Side-chain replacements in a nanobody against Synechocystis glutaminase

The target was glutaminase (glsA) from Synechocystis sp.: MGIGVNSDPKVVHHQSIPKPNAMAIANYRAITTKQWQTWVEAARLQALNGKLPQYIPQLSLVDPGNFALDIGDQNGIIYEAGDTDLTFSLMSVVKPFLWLYILHHRGWQWAEQKVGDRPSHLPFNSVEQLEQDGGYPRNTMVNSGAICLAGHIPGATIEQRCENFLTWLNHTAQCQLWLDQELLASVHSLPNPRNLAIAHLLAAKGYVEDATLALETYNQLCCLSGCLKDLFKLGLMLQCPQPPLQPDTTARVKATMAKAGLYEMSEAFFRRTGFICKSGVSGLILACLPAPSPTIFACYSPPLNEEGNPVAPLALLEFLAEFTSRN

The starting nanobody, numbered sequentially rather than by an antibody scheme: EVQLVESGGGLVQPGGSLRLSCAASGFTFSSWGMAWYRQAPGKGRELVAAIWLGGSTGYADSVKGRFTISRDNAKNTLYLQMNSLRPEDTAVYYCGMGTRDSSGEGTQYWGQGTLVTVSS

Computed backbone of the complex, before any changes:
């Protein structure tokens, strides 16, 4: 039991969950509404300096002013802002949950034969990194790892595989996610030679049976969509797993997010803040904030910085990190 | 030092038009996104219109189709064209921006505001 546990110490896999070093313990419920409003305004002003991704047409057409924020824990929402009914695709935020699915159903011993848990220092879509590693993906937060795992979801067709994952995720997290067919068509409208090369290399090295099946299953999983409530519930599942999910399984997912969830900045950000994050190019950050109460930060703001991380959600996490270091 | 100075406010009848200007200095204007906010008496400050660094624009639902944000990078000036004005548009209008220094610290800048009054 992650919440109110005998293991408060948090139930963690000792190797899989790094502990924050100098991080101060904060009571997020003590932050005033006025302080939250000030931080949100500041974060949204910084987001004016971000850009929408141009390489996915459907994402380039969203209103860059869209914003939604929930922060809370198992006892409910601490603070909420923006339009929480806005919908968005998960994109790369699906990757932790694909990892969770595989770990839950196949176990760690099987999974480590297919994908590693090491950070990547080349771009998330690098064919060169995968070549250097002999077809063995660095981790599940990069495209090679996620495509590899997508190739191992059971099902007779791509659609059945996506439905199996979606049904499991919705049931387990109590979400109402769906496959956005219009976004999927937009993804199909553009060539992605890097992902195609990754899928073929994985198949050539025996990590997936069928390159096309793996790649297209991965494409569909990235087009799973929901609203802020769904994103918050996904975070709650990671922080407060319920049977049949084992705490060690969610701990392994969080350990990978700490190493690789924010592209190049992942390790440095985690060491400085203790926040375990995954970003997605639609404008999402999902973050697990540490004790004393397992806290979920779920934020949607489309404008991205040069690294591909959303500007406003990062700014808010920086404000929270500064708040915790002062107290 | 960053300075933002709004002008162009005034008294106007419903259905009328105004054009607000925000003269900017002390920074590289073209490198930053900008926004117009407004604050009516007894209300919080709310976003009216924004122009993102990539050139995209956005508007509050209450002003879509009536207001147009634009910028002239050669003149370091942000504009808000307000048409079909309504009494509920009465507010102090502010231009604003957020910066981020090399250490990652963010700073907000606001002008002094310009009053727009829409009444018969």

All structures and binding effects described here were predicted by computation, not measured in a laboratory.

In round 1, the binder bearing R100T was predicted to stick to the target far worse than the starting design. R100, in the binder's CDR3, had hydrogen-bonded to Q46 on a target helix. With threonine there, the binder could not be placed reliably on the target, so there were no new contacts to inspect. Threonine may simply have been too short to stand in for arginine. R100 was kept.

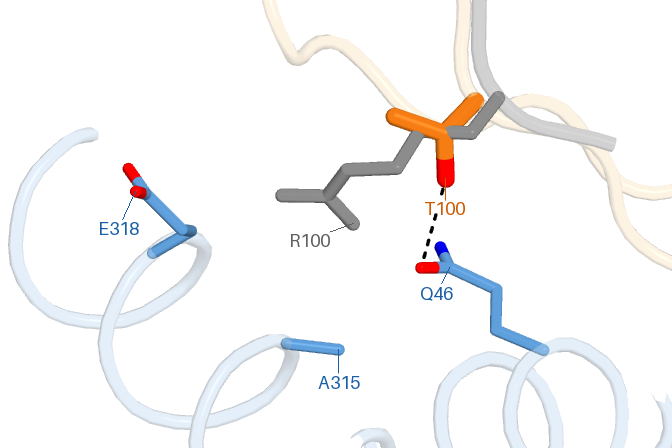
R100T near target Q46, A315 and E318, with the old side chain in gray, the new one in orange and target residues in blue. Throughout, dashed lines are the polar contacts of just the one model drawn; only those that persist from model to model count as bonds in the text.

In round 2, M97R in CDR3 was roughly neutral for predicted binding. Methionine had only grazed target L45, and arginine did little more, brushing L45 and L48. The binder shifted, so that its T99 rested against target L45 and formed backbone hydrogen bonds with L45 and N49. In exchange, binder W32 and G98 lost their contacts with N49, and binder R45 lost its salt bridge to target E41. These gains and losses plausibly cancelled, and the starting design was retained.

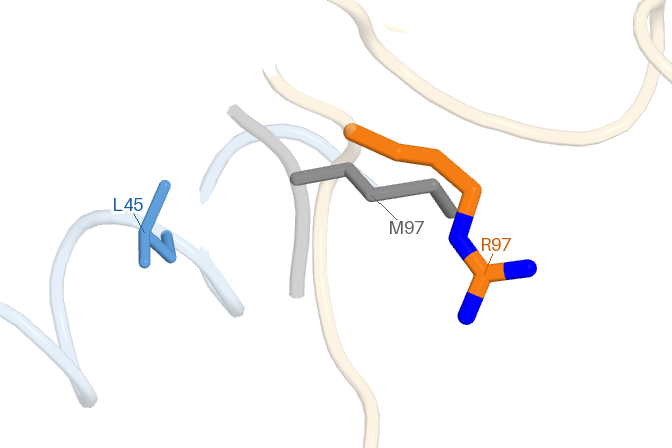
M97R beside target L45.

Round 3 put M97I on the binder, and computed binding was probably down against the starting design. Isoleucine, like methionine, hardly reached target L45. Elsewhere, binder R100 traded its hydrogen bond to target Q46 for a salt bridge with E306, and binder L53 came away from target N49. Isoleucine branches close to the backbone and may have nudged CDR3 into a less useful shape. It was not carried forward.

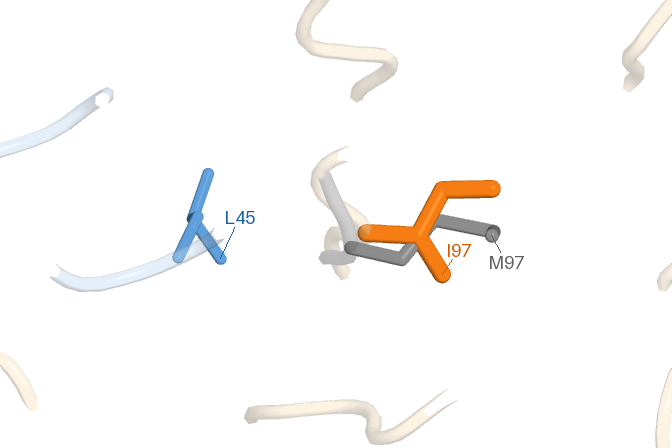
M97I beside target L45.

Introducing M97L in round 4 greatly increased the binder's predicted affinity. Leucine also made only glancing contact with target L45, so direct packing did not explain the gain. However, binder T99 and T107 gained backbone hydrogen bonds to target Q46, while binder Y37 lost its contact with L45. Taken together, the replacements at position 97 suggested that this side chain acted mainly by shaping the loop around it. The M97L variant became the best design so far.

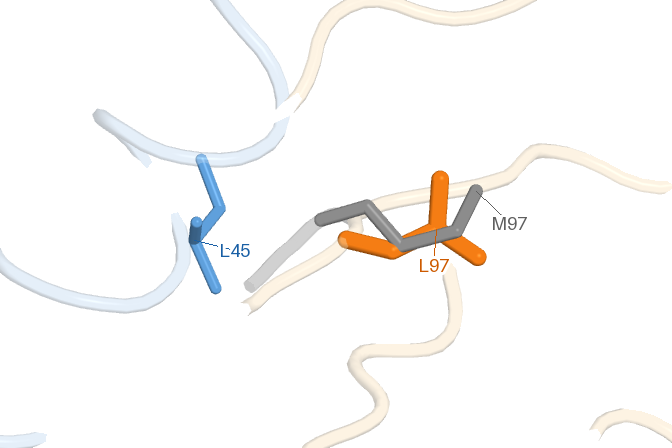
M97L beside target L45.

In round 5, the binder carrying G58K and Q108I was modelled to hold the target far more weakly than the best design so far. In CDR2, where glycine had made no lasting contact, K58 lay against target D63 and G65 and formed a salt bridge with D63, but it also brought its positive charge near target R44. In CDR3, I108 preserved glutamine's packing against target A42 and L45. Binder Y37 regained L45, but T99 and T107 lost their bonds to target Q46, and L53 left target N49. Charge repulsion or a disturbed CDR3 could have been responsible, and neither replacement could be blamed alone. Both were dropped.

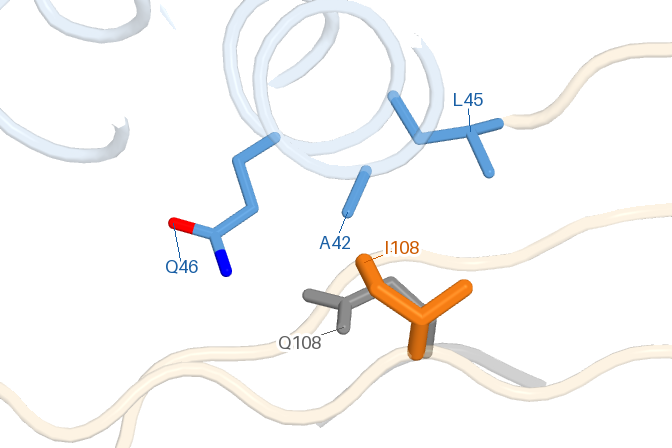
Q108I with target A42, L45 and Q46.

For predicted binding, the pairing of G58N and Q108H in round 6 was strongly detrimental. N58 merely skimmed target D63 and G65, while H108 kept glutamine's contact with target A42 but not with L45. Binder W52 gained packing against target A47 and P303 but lost its hydrogen bond to the A47 backbone. A looser fit along the helix may have contributed, though the effects of the two replacements could not be separated. Neither was kept.

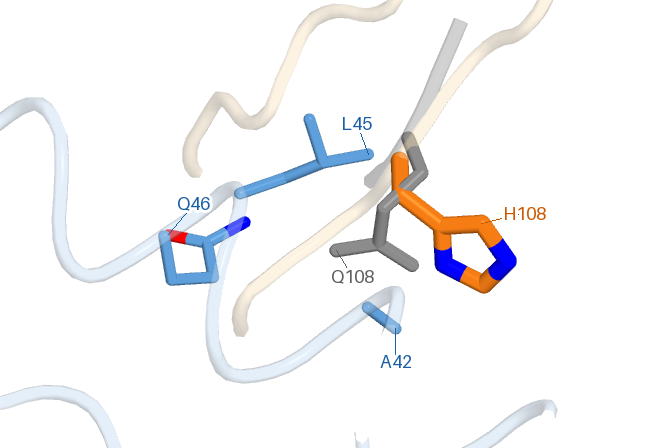
Q108H with target A42, L45 and Q46.

Round 7 placed W32L in CDR1, and computed binding was about flat against the best design so far. Tryptophan had leaned on target N49, which the smaller leucine scarcely reached. Binder Y37 and L53 picked up packing against target L45 and K51, respectively, while binder W52 and T107 lost their hydrogen bonds to the helix. The large ring thus seemed dispensable, but removing it brought no advantage, and W32 stayed.

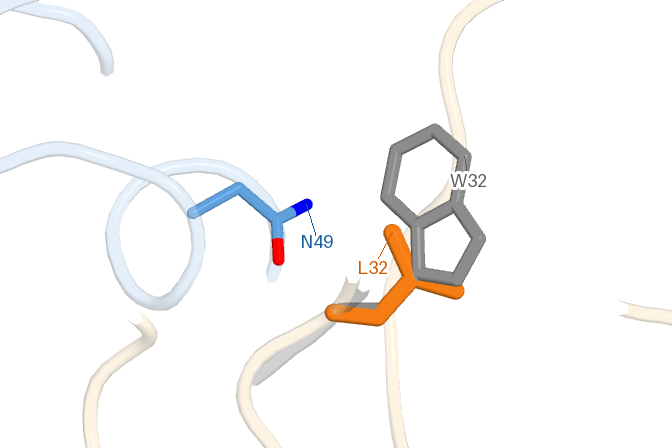
W32L beside target N49.

Introducing G33N in round 8 sharply decreased the binder's expected affinity. This CDR1 glycine had made a backbone hydrogen bond to target N49. Asparagine instead hydrogen-bonded to target D63 and N66 and rested against D63, with the binder in a different pose. The original arrangement probably had no room for this side chain, and the new bonds apparently did not make up for leaving it. G33 was retained.

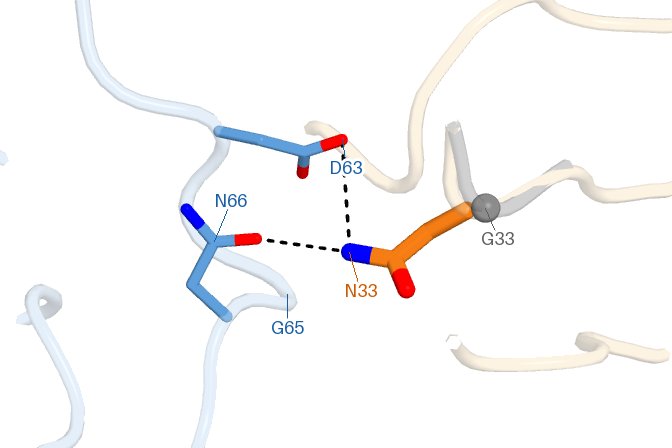
G33N with target D63, G65 and N66, the old binder laid onto the new pose.

In round 9, the binder bearing G58S and G96A was predicted to stick to the target better than the best design so far. S58 formed a hydrogen bond to target D63 that glycine had not offered. In CDR3, the added methyl group of A96 turned a marginal contact with target L45 into proper packing. Binder Y37 and W52 also gained contacts with target L45 and P303, respectively. On the other side of the balance, binder L53 lost its hold on target L48 and N49, T107 lost its bond to target Q46, and binder D61 approached the like-charged target D83. Both small additions suited their neighbors chemically, a hydroxyl beside a carboxylate and a methyl beside a leucine, but neither was tested alone. Both were carried forward with M97L.

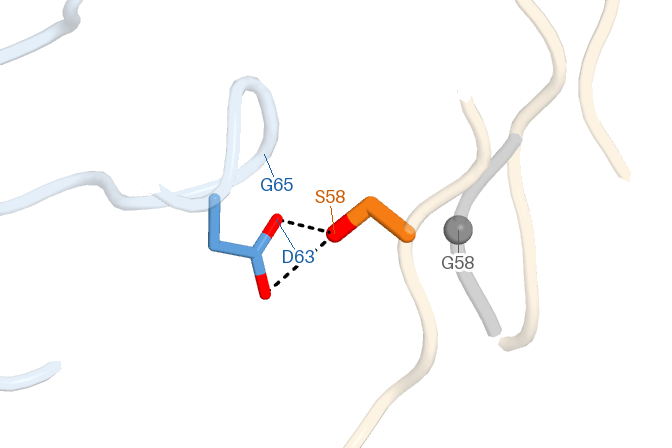
G58S with target D63 and G65.

In round 10, W52Y in CDR2 was beneficial for modelled binding. Tryptophan had hydrogen-bonded to the backbone of target A47 and nestled against L48, P64 and P303. Tyrosine kept that packing, extended it to A47, and hydrogen-bonded to the backbone of target P64 and G65 instead. Binder L53 recovered its backbone bond with target L48 and its contact with N49, and binder Y37 took over from R45 in packing against target E41. The site appeared to suit an aromatic ring tipped with a hydroxyl that could reach the loop backbone. W52Y joined the best design so far.

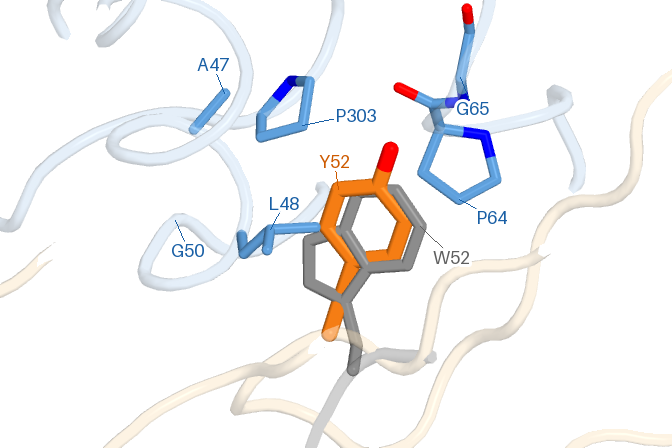
W52Y among target A47, L48, G50, P64, G65 and P303.

Round 11 put A35V and T99Y on the binder, and predicted binding was far down against the best design so far. In CDR1, V35 met target L48 as alanine had. In CDR3, Y99 spread across target A42, L45 and Q46 but gave up the backbone hydrogen bond to Q46, although binder D101 gained one. Among other shifts, binder W32 left target N49, Y37 left target E41, and Y52 lost its bond to target P64. Extra bulk at either position may have unsettled the surrounding fit, and both replacements were discarded.

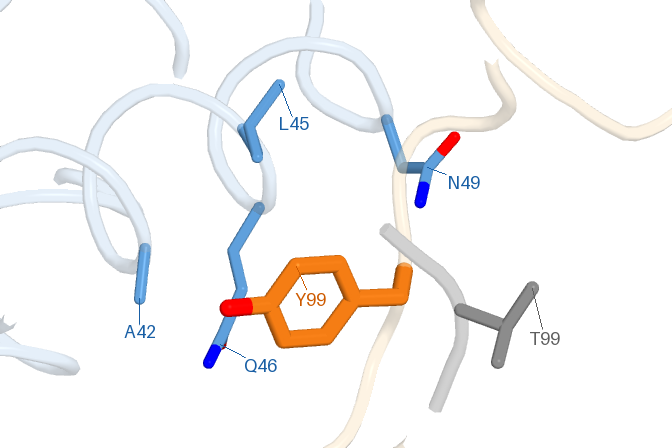
T99Y with target A42, L45, Q46 and N49.

Introducing G98V and Q108L into CDR3 in round 12 greatly decreased computed affinity. V98 kept glycine's backbone bond to target N49 and added packing against L45 and Q46, while L108 held target L45 but lost A42. Further away, binder Y52 lost its hydrogen bonds to target P64 and G65, and Y37 came off target E41. New packing by binder L53, S56 and E105 evidently did not compensate. One or both replacements may have displaced the binder enough to break the Y52 bonds. Neither was adopted.

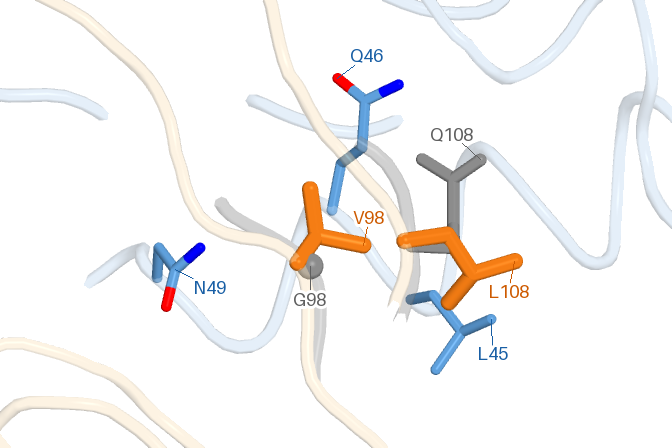
G98V and Q108L with target L45, Q46 and N49, the old binder laid onto the new pose.

In round 13, the binder with S56L in CDR2 was expected to bind less well than the best design so far. Serine had only brushed target P64, whereas leucine settled against both P64 and target L52. No other contact changed, so the contacts did not explain the decline. S56 was kept.

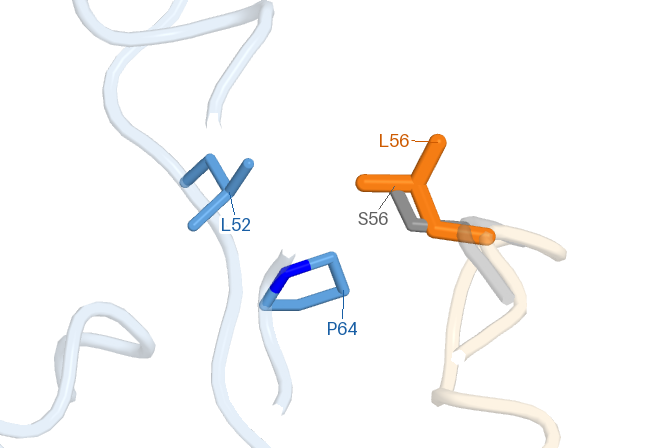
S56L with target L52 and P64.

For predicted binding, L53T with G98S in round 14 was slightly detrimental. In CDR2, T53 preserved leucine's backbone bond with target L48 and its packing against N49, and added hydrogen bonds to both. S98 kept the backbone bond to N49 and gained contact with target L45 and Q46, but binder T99 lost its bond to Q46. That loss, or the cost of stripping water from new polar groups, may have outweighed the gains. The pair was not carried forward.

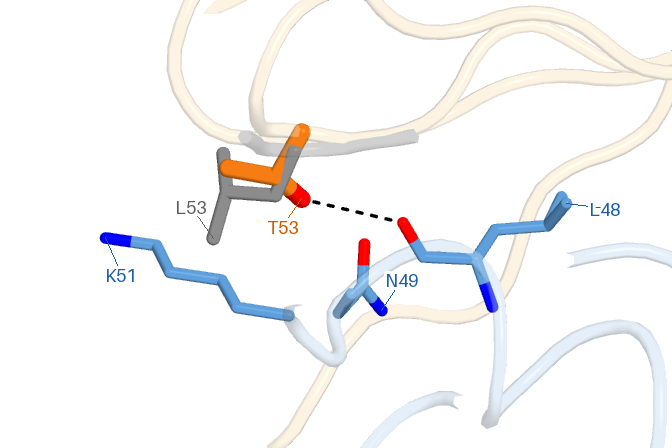
L53T with target L48, N49 and K51.

The best design overall came from round 10 and carried W52Y, G58S, G96A and M97L. It was predicted to bind far better than the starting design, with a confidently modelled interface.

Its sequence was: EVQLVESGGGLVQPGGSLRLSCAASGFTFSSWGMAWYRQAPGKGRELVAAIYLGGSTSYADSVKGRFTISRDNAKNTLYLQMNSLRPEDTAVYYCALGTRDSSGEGTQYWGQGTLVTVSS

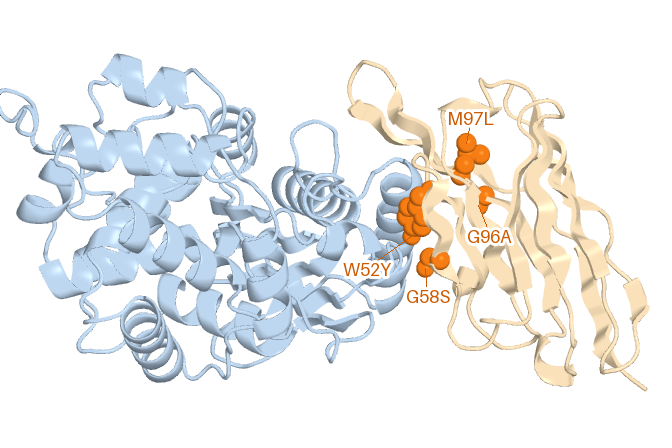
The whole final complex, with the target in pale blue, the binder in pale orange and the side chains that differ from the start as orange spheres.

The predictions favored a binder that fitted closely along the target helix from E41 to N49. Binder Y37, A96, Q108 and W110 surrounded target L45, binder A35 met target L48, and binder R45 paired with target E41. Backbone hydrogen bonds tied binder G33 and G98 to target N49, L53 to target L48, and T99 to target Q46. Leucine was the preferred side chain at binder position 97, apparently for its effect on loop shape, and arginine was much preferred to threonine at 100.

At the neighboring target loop, the predictions favored tyrosine at binder position 52, bridging from the helix to the backbone of P64 and G65. They also favored a small serine at 58, at least in company with A96. In the final model, that serine rested against target P64, while binder K64 formed a salt bridge with target D63. Binder position 32 accepted either tryptophan or leucine.

The predictions disfavored asparagine in place of binder G33 and leucine in place of S56. With less certainty, because these replacements came in pairs, they also argued against enlarging A35, G98 or T99, replacing Q108, or putting a positive charge at position 58 near target R44. Overall, they favored modest changes that kept the binder seated on the helix over bulky additions that gained local contact at the expense of existing hydrogen bonds.